The target is a NUDIX hydrolase from Thermoleophilia.

Target sequence: MSGSPDFIYCPRCATELEVKPSSGPDPDRPECPNCGFVHYENPSPTVQAWIDRDGEYLALRRGSEPKQGAWNMPGGFVEVGESGPEAIAREVREETGLRIEIEETIGIFSSSYGDGEDATPIFDVAYRCRLTGGEFEVSDESTEAGWFSLADFPEPAFSGERQALAKLRESS

Starting minibinder sequence: DYWEEVQEFLSQIIYLVLSVDLEYISKEEVMEFLYQQKPKYFGDDEDDEEFIEEFYDYYKENYR

Co-folded model of the target and the binder:
Amino acid sequence: MSGSPDFIYCPRCATELEVKPSSGPDPDRPECPNCGFVHYENPSPTVQAWIDRDGEYLALRRGSEPKQGAWNMPGGFVEVGESGPEAIAREVREETGLRIEIEETIGIFSSSYGDGEDATPIFDVAYRCRLTGGEFEVSDESTEAGWFSLADFPEPAFSGERQALAKLRESS
Amino acid sequence: DYWEEVQEFLSQIIYLVLSVDLEYISKEEVMEFLYQQKPKYFGDDEDDEEFIEEFYDYYKENYR
Repeated sequence: MSGSPDFIYCPRCATELEVKPSSGPDPDRPECPNCGFVHYENPSPTVQAWIDRDGEYLALRRGSEPKQGAWNMPGGFVEVGESGPEAIAREVREETGLRIEIEETIGIFSSSYGDGEDATPIFDVAYRCRLTGGEFEVSDESTEAGWFSLADFPEPAFSGERQALAKLRESS
Repeated sequence: DYWEEVQEFLSQIIYLVLSVDLEYISKEEVMEFLYQQKPKYFGDDEDDEEFIEEFYDYYKENYR
């Protein structure tokens, strides 16, 4: 899912926007040739959960693309009208049947979702959570699940998750 | 001017962060994230860090 709507006309002066090649390392962006308005594409917000059960954390093995067969954390995109805490509680419940409480944020990471040219830039919030209840039942979207120590944790599929793992290892 | 572009960029990112989580994300985590977004308008010196911090404080205080 793209993070921003496409603009055809400048919202300030109604001139048709143009995508001009950047002369430097900056990405090409729609710009207004009349007033200089620049459209910045914001990353899409996502959340991920590190659910602690007696010093081990839950990982799910992906059953579908992107990154089929790799391990990742419970989580997903934040929906319209939903906060990050609401989104992570919903995603954990939907994917695992578990209930959690957020203890702290591990960090905020720039990352991407998907493979290759179609990857969506994301803004990924990682939460450290304690398990409070629920009956564990992995959804059909995962082929496998496991609880792992940080030392033996399988490499997560996505950059934001790998960054969160690194931060958790540093603080333990 | 270029400072207007910097401020517009920061405001868009700061409002995105605040819209996602007002409760658990700390100021330090936001500063770390914003600093990692080193656009061509920011350097690595202490004056830039203080500017970004003051800008965040302003928008956090006025976020509704």

All structures and binding outcomes described here are computed predictions, not experimental measurements.

## Design 1

The binder mutations Val20Ser, Tyr24Trp and Glu29Met are together predicted to be deleterious, and yield no reliable complex. In the parent sequence, Val20 on helix 1 rests against target Pro45 and Phe123, loop residue Tyr24 against target Pro85 and Ile102, and Glu29 on helix 2 against target Thr105. Serine may be too small and polar for its site, but no mutation is isolated.

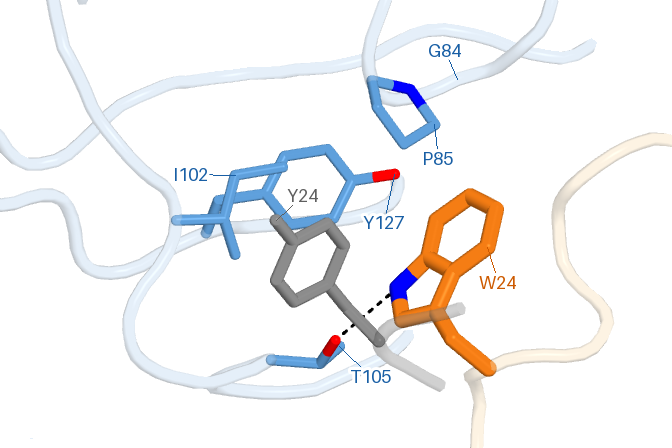
Tyr24Trp near target Pro85, Ile102 and Thr105, with the old side chain gray, the new one orange and target residues blue. These views use one predicted model apiece and draw its polar contacts as dashes; the description keeps to bonds found in a majority of the models.

## Design 2

Ile13Leu, in helix 1, is predicted to bind more tightly. Isoleucine only grazes target Asn42 and Pro43, whereas leucine settles against Pro43, probably because branching farther from the backbone suits the proline ring. This becomes the parent sequence.

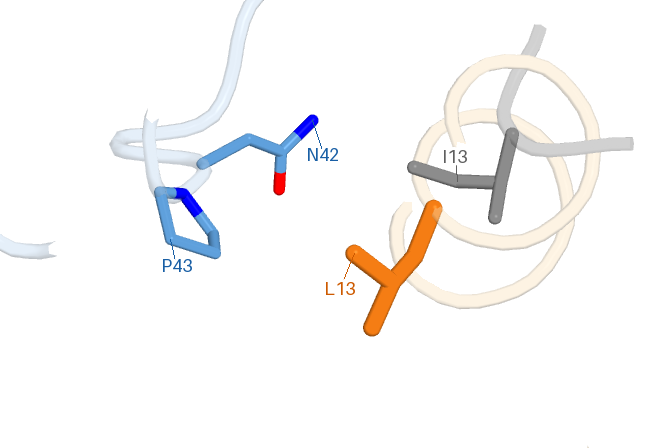
Ile13Leu with target Asn42 and Pro43.

## Design 3

Glu5Ala, Leu22Ala and Tyr24His are jointly predicted to be neutral and are not adopted. Binder positions 5 and 22 make little contact before or after. In a shifted pose, His24 gives up target Pro85 but keeps Ile102 and the backbone hydrogen bond to Thr105.

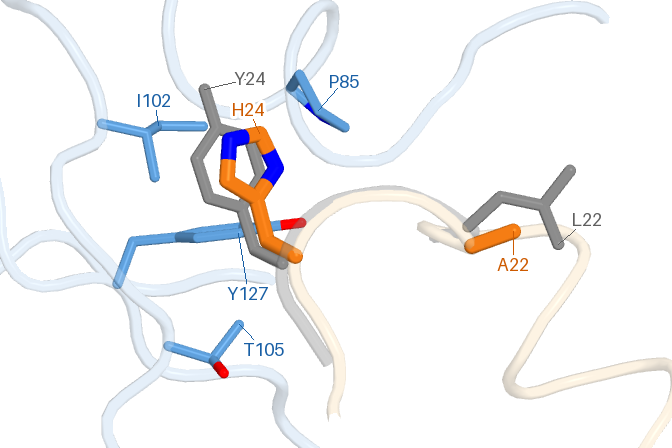
Tyr24His and Leu22Ala near target Pro85, Ile102 and Thr105, with the old binder overlaid on the new pose.

## Design 4

The combination of Glu5Gln, Glu8Lys and Gln12Leu underperforms in silico. Binder Glu8 and Gln12 both lie against target Tyr40, and Gln12 hydrogen-bonds to its backbone, which a leucine side chain cannot do. These contacts vanish as the pose shifts, along with binder Leu13's packing. Binder Gln5 reaches target Val38, apparently without compensating.

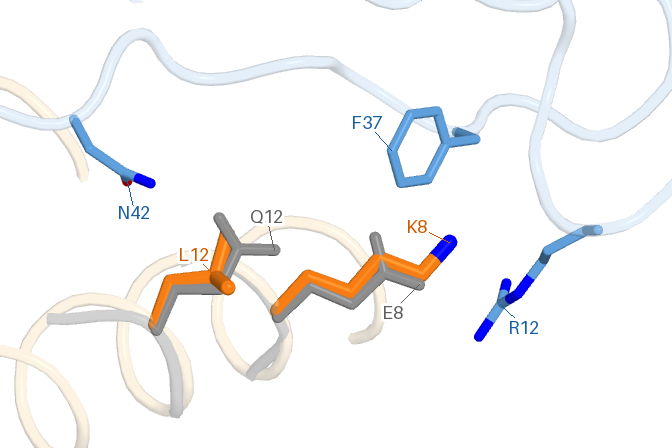
Glu8Lys and Gln12Leu near target Arg12, Phe37 and Asn42, with the old binder overlaid on the new pose.

## Design 5

With Glu5Ala, Gln12Asp and Phe33Val, the binder is predicted to bind much more weakly, and its placement is uncertain. In the parent sequence, Phe33 on helix 2 covers target Ile108, Phe109, Ser110 and Phe123. Shrinking it could leave this largely hydrophobic surface unfilled, though losing Gln12's hydrogen bond may also matter.

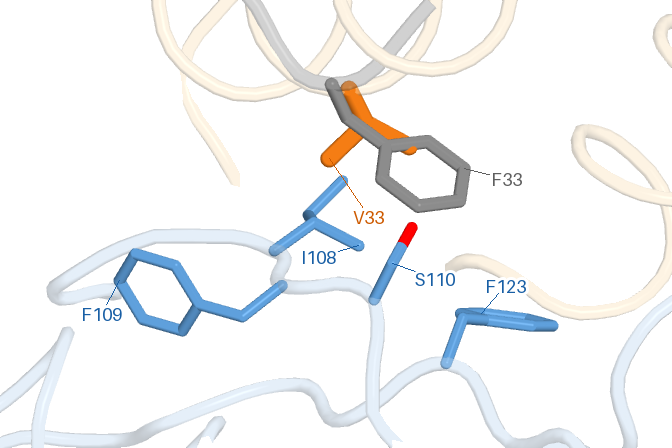
Phe33Val overlaid on the earlier pose, with target Ile108, Phe109, Ser110 and Phe123.

## Design 6

Pairing Tyr24His with Gln37Glu is expected to help. His24 again keeps target Ile102 and Thr105 while releasing Pro85, and Glu37 on helix 2 preserves the hydrogen bond to target Ser110. A carboxylate may accept that bond better, but the contacts show no clear gain and neither mutation is tested alone. Both enter the parent sequence.

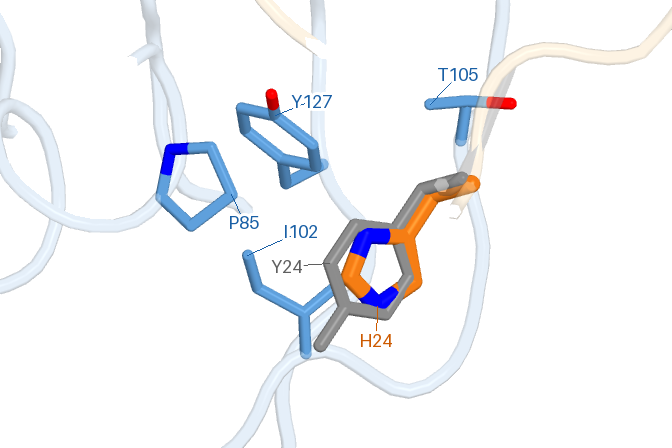
Tyr24His with target Pro85, Ile102, Thr105 and Tyr127.

## Design 7

Phe33Val alone is predicted to be strongly deleterious. Valine still touches target Ile108 but no longer reaches Phe123, and binder Leu13 and Glu29 lose contacts with target Pro43 and Thr105, respectively. The aromatic ring appears to brace the wider interface, and its loss could account for design 5.

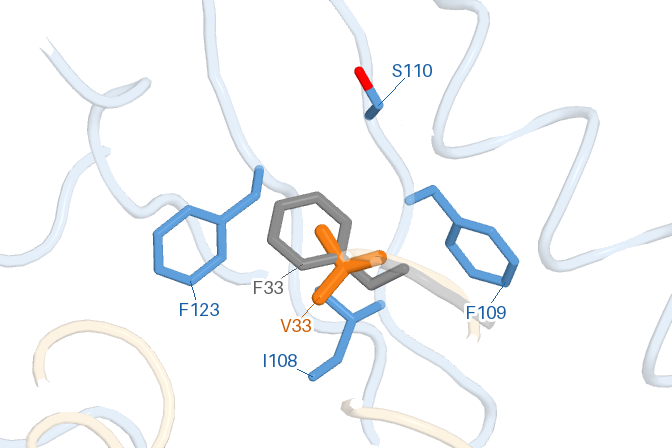
Phe33Val with target Ile108, Phe109, Ser110 and Phe123.

## Design 8

On its own, Glu5Ala is predicted to be harmless but no improvement, so it is not kept. A backbone hydrogen bond with target Tyr40 disappears, while binder Glu29 gains packing against target Ile108. Position 5 seems to contribute little in this parent sequence.

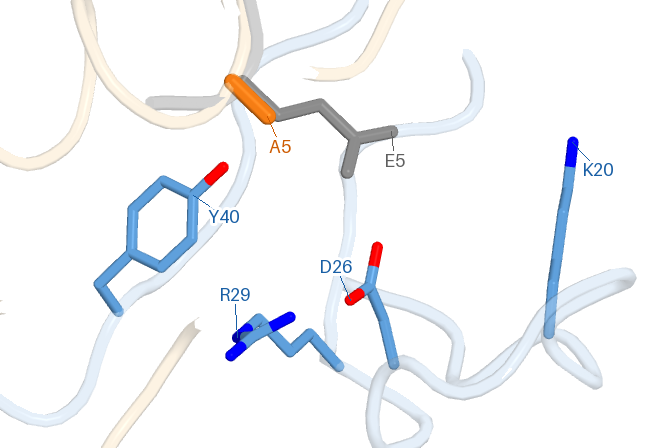
Glu5Ala with target Lys20, Asp26, Arg29 and Tyr40.

## Design 9

Val20Tyr, Tyr41Lys and Phe42Asn are expected to hurt badly, and no dependable pose emerges. Tyrosine may crowd the site that valine occupies beside target Pro45 and Phe123. The other mutations remove binder Tyr41, which hydrogen-bonds to the backbone of target Glu41, and binder Phe42, which leans on target Tyr40, so the cause is unresolved.

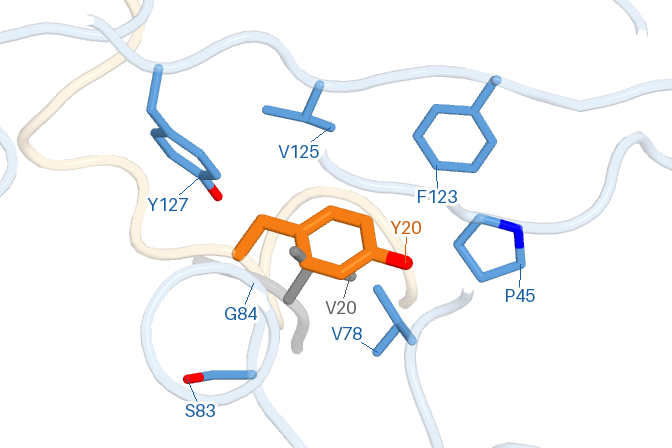
Val20Tyr among target residues including Pro45, Gly84 and Phe123.

## Design 10

Phe9Pro leaves predicted binding about unchanged and is not retained. Position 9 trades target Tyr40 for Phe7, and binder Leu16, Gln36 and Tyr41 gain contacts. These may offset the lost aromatic ring and the strain proline usually brings to a helix.

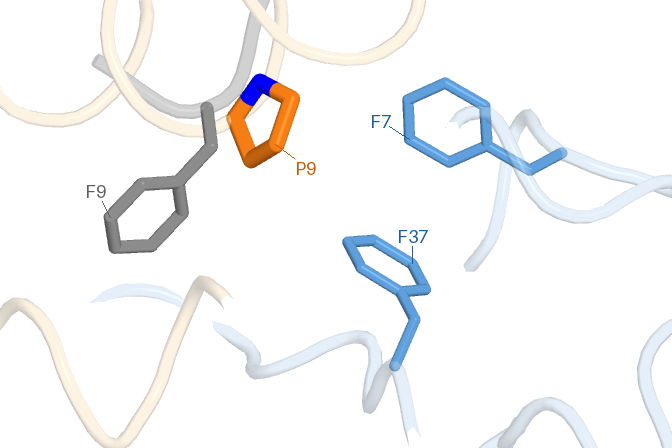
Phe9Pro near target Phe7 and Phe37, with the old binder overlaid on the new pose.

## Design 11

A design carrying Phe9Tyr, Leu16Lys and Phe42Leu outperforms the parent sequence in silico. Binder Lys16 maintains leucine's packing against target Asn42 and Phe123 and adds hydrogen bonds to the backbone of target Asn42 and Pro43. Lysine plausibly suits this site because its aliphatic stem can pack while its amine reaches carbonyl oxygens.

Binder Tyr9 moves from target Tyr40 to Phe7 and Asn42, while binder Leu42 only brushes target Pro11. Binder Glu8 also gains target Pro5, and Leu13 gains target Asn42. Credit cannot be divided among the mutations, and all three are carried forward.

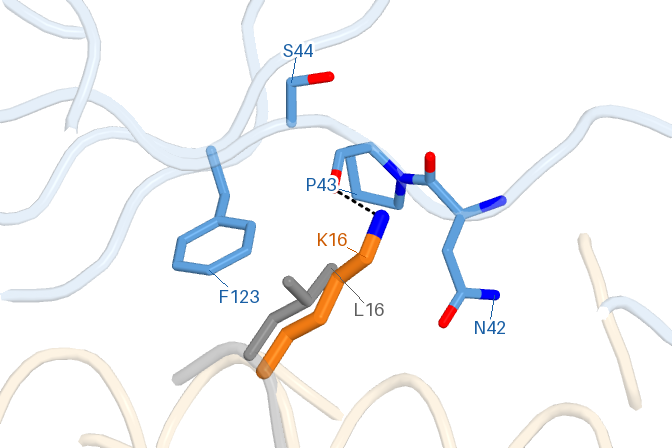
Leu16Lys near target Asn42, Pro43 and Phe123, with the old binder overlaid on the new pose.

## Design 12

Together, Gln12Pro and Glu29Gln are predicted to be harmful. Position 29 now hydrogen-bonds to the backbone of target Thr105 and loses Gly107. Pro12 makes little contact but may distort helix 1, since binder Tyr2, Glu5 and Glu8 lose their packing against target Pro11, Phe7 and Pro5, respectively.

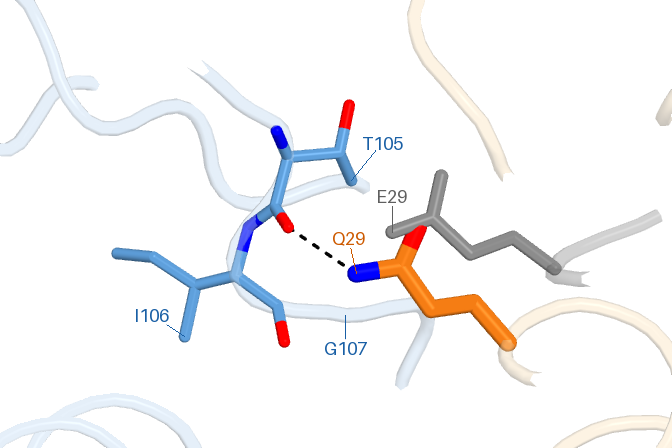
Glu29Gln with target Thr105, Ile106 and Gly107.

## Design 13

The Glu5Ala, Glu29Gln and Tyr41Asn design is predicted to bind more weakly. In the current parent sequence, Glu5 lies against target Phe7 and hydrogen-bonds to the Ile8 backbone, so it may matter more than in design 8. Ala5 contacts target Pro11 instead. Gln29 again loses target Gly107, and binder position 41 remains marginal.

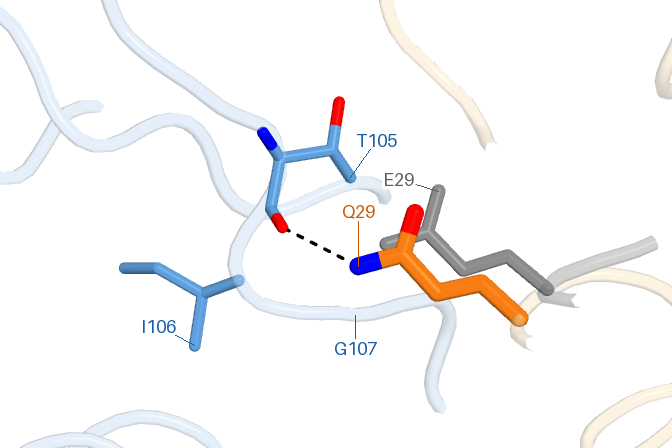
Glu29Gln beside target Thr105, Ile106 and Gly107.

## Design 14

Combining Glu5Ala, Ser19Ala and Tyr41Arg is expected to hurt. The pose shifts, taking Ala5 to target Val38 and Tyr40 and detaching binder Glu8, Leu13 and Gln36 from some of their packing partners. Binder positions 19 and 41 hardly meet the target in either form, so the rearrangement may explain the decline.

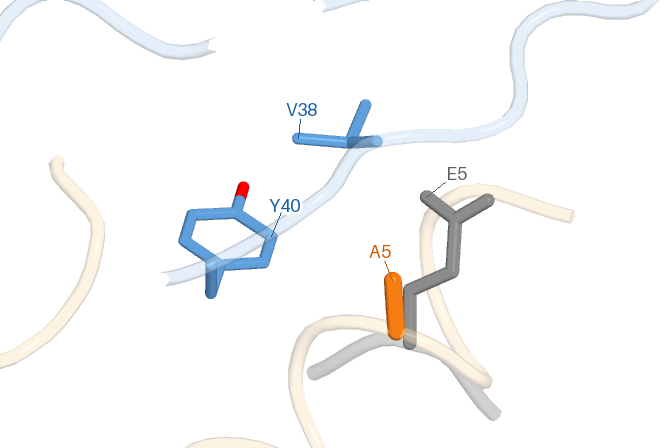
Glu5Ala near target Val38 and Tyr40, with the old binder overlaid on the new pose.

## Design 15

Tyr41Asn by itself is predicted to bind far more weakly. Tyr41, on helix 2, only skims target Phe7 and Pro11, so direct contacts do not explain the loss. The pose shifts and binder Tyr2, Glu5 and Glu8 lose their packing, suggesting that the ring helps position helix 1. Why the same mutation costs less within design 13 is unclear.

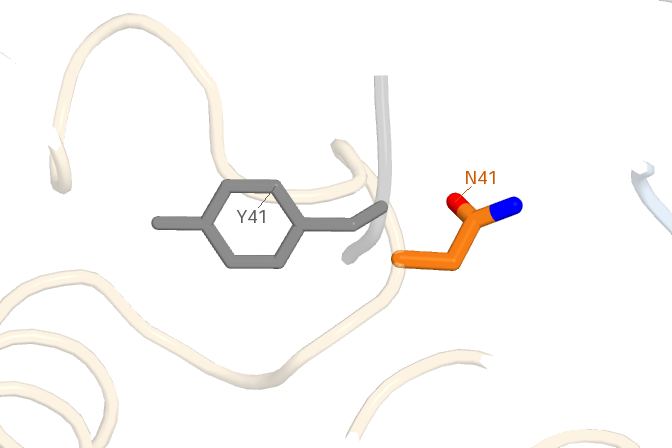
Tyr41Asn, with the old binder overlaid on the new pose and no target residue close enough to draw.

## Design 16

Glu8Asp, Phe33Lys and Leu42Lys are predicted to be severely deleterious as a set, with no trustworthy binding mode. Lys33 would bring a charge to the hydrophobic patch of target Ile108, Phe109 and Phe123, a likely cause given design 7. Shortening binder Glu8, which meets target Pro5, or replacing the peripheral Leu42 could contribute.

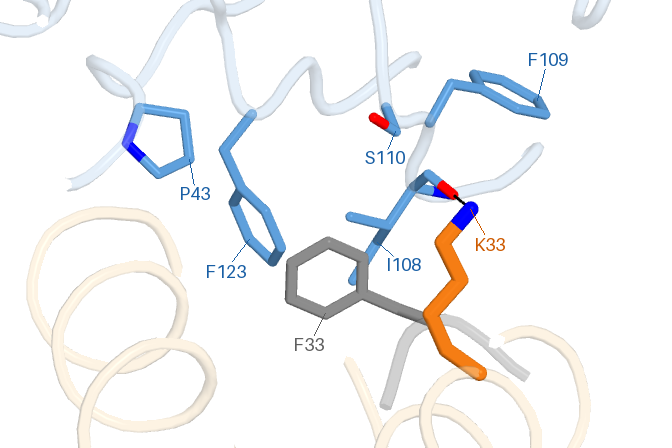
Phe33Lys with target Pro43, Ile108, Phe109, Ser110 and Phe123.

## Design 17

The single mutation Gln12Pro underperforms in silico. Although proline packs against target Asn42, the pose shifts and binder Tyr2, Glu5 and Glu8 lose the same contacts as in design 12. Proline lacks the amide hydrogen that helical bonding requires, and may misalign the start of helix 1.

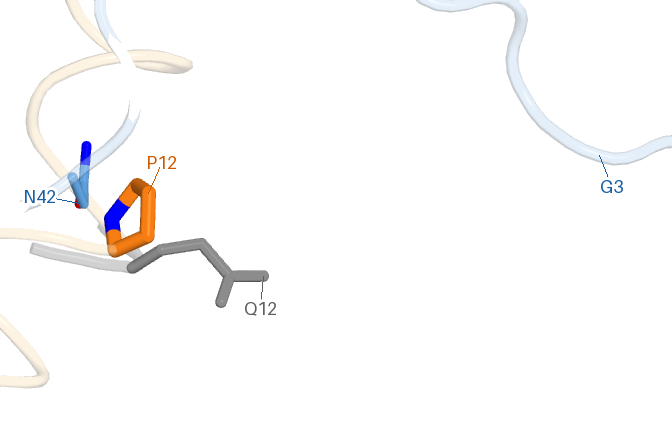
Gln12Pro near target Gly3 and Asn42, with the old binder overlaid on the new pose.

## Design 18

Val17Ile, in helix 1, is predicted to be neutral and is not adopted. Both side chains lie against target Phe123, which seems to tolerate the extra carbon without rewarding it. Binder Tyr9 and Leu13 gain some packing, while Glu8 loses target Pro5.

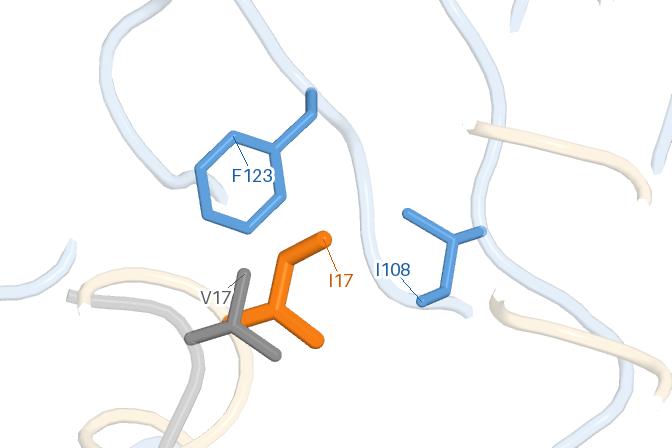
Val17Ile with target Ile108 and Phe123.

## Design 19

Introducing Lys16Arg, Val17Met and Ile25Gln is expected to hurt substantially. Arg16 keeps target Pro43 and Phe123 but loses Asn42, and Met17 extends to target Ile108. In the loop, Gln25 loses target Val125 and puts a polar amide against Ile108, plausibly a poor match. Binder Glu29 and Gln36 also lose hydrogen bonds to target Thr105 and Ser110, respectively. No single mutation can be blamed.

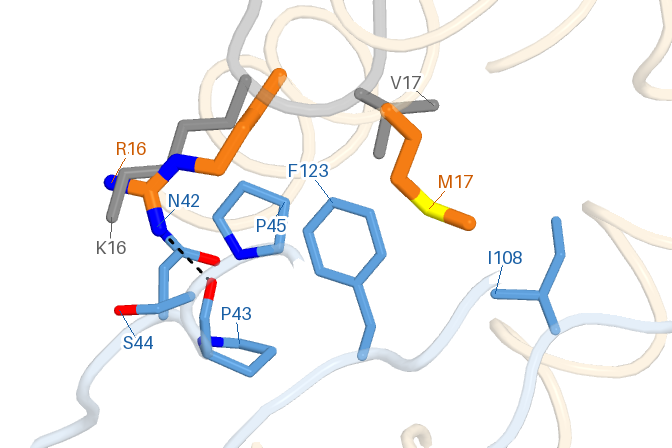
Lys16Arg and Val17Met among target residues including Asn42, Pro43, Ile108 and Phe123.

## Final sequence and target preferences

Design 11 is the best overall and is predicted to bind far more tightly than the starting binder, with a confidently modelled interface. It carries Phe9Tyr, Ile13Leu, Leu16Lys, Tyr24His, Gln37Glu and Phe42Leu.

Final sequence: DYWEEVQEYLSQLIYKVLSVDLEHISKEEVMEFLYQEKPKYLGDDEDDEEFIEEFYDYYKENYR

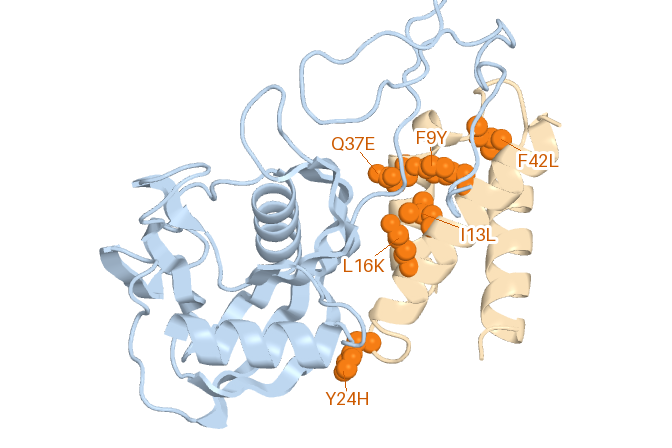
The final complex, with the target pale blue, the binder pale orange and side chains that differ from the start as orange spheres.

The predictions favor hydrophobic coverage of target Pro45, Ile108, Phe109, Phe123 and Val125. The binder supplies this through phenylalanine at 33, valine or isoleucine at 17, Val20 and Ile25, although the last two are varied only in combinations. Beside target Asn42 and Pro43, the predictions favor leucine at 13 and, less certainly, lysine at 16, which can both pack and donate hydrogen bonds.

Around this core, the best model has hydrogen bonds from binder Asp21 to target Tyr127, from His24 and Glu29 to target Thr105, and from Gln36 and Glu37 to target Ser110, plus a salt bridge from binder Glu32 to target Lys167. Binder Tyr2, Glu5, Glu8 and Tyr9 hold the target's N-terminal loop.

The predictions argue against a small or charged residue at binder position 33, proline at 12, and replacing Tyr41 despite its slight contact. On evidence from combinations alone, they also disfavor serine or tyrosine at 20 and glutamine at 25.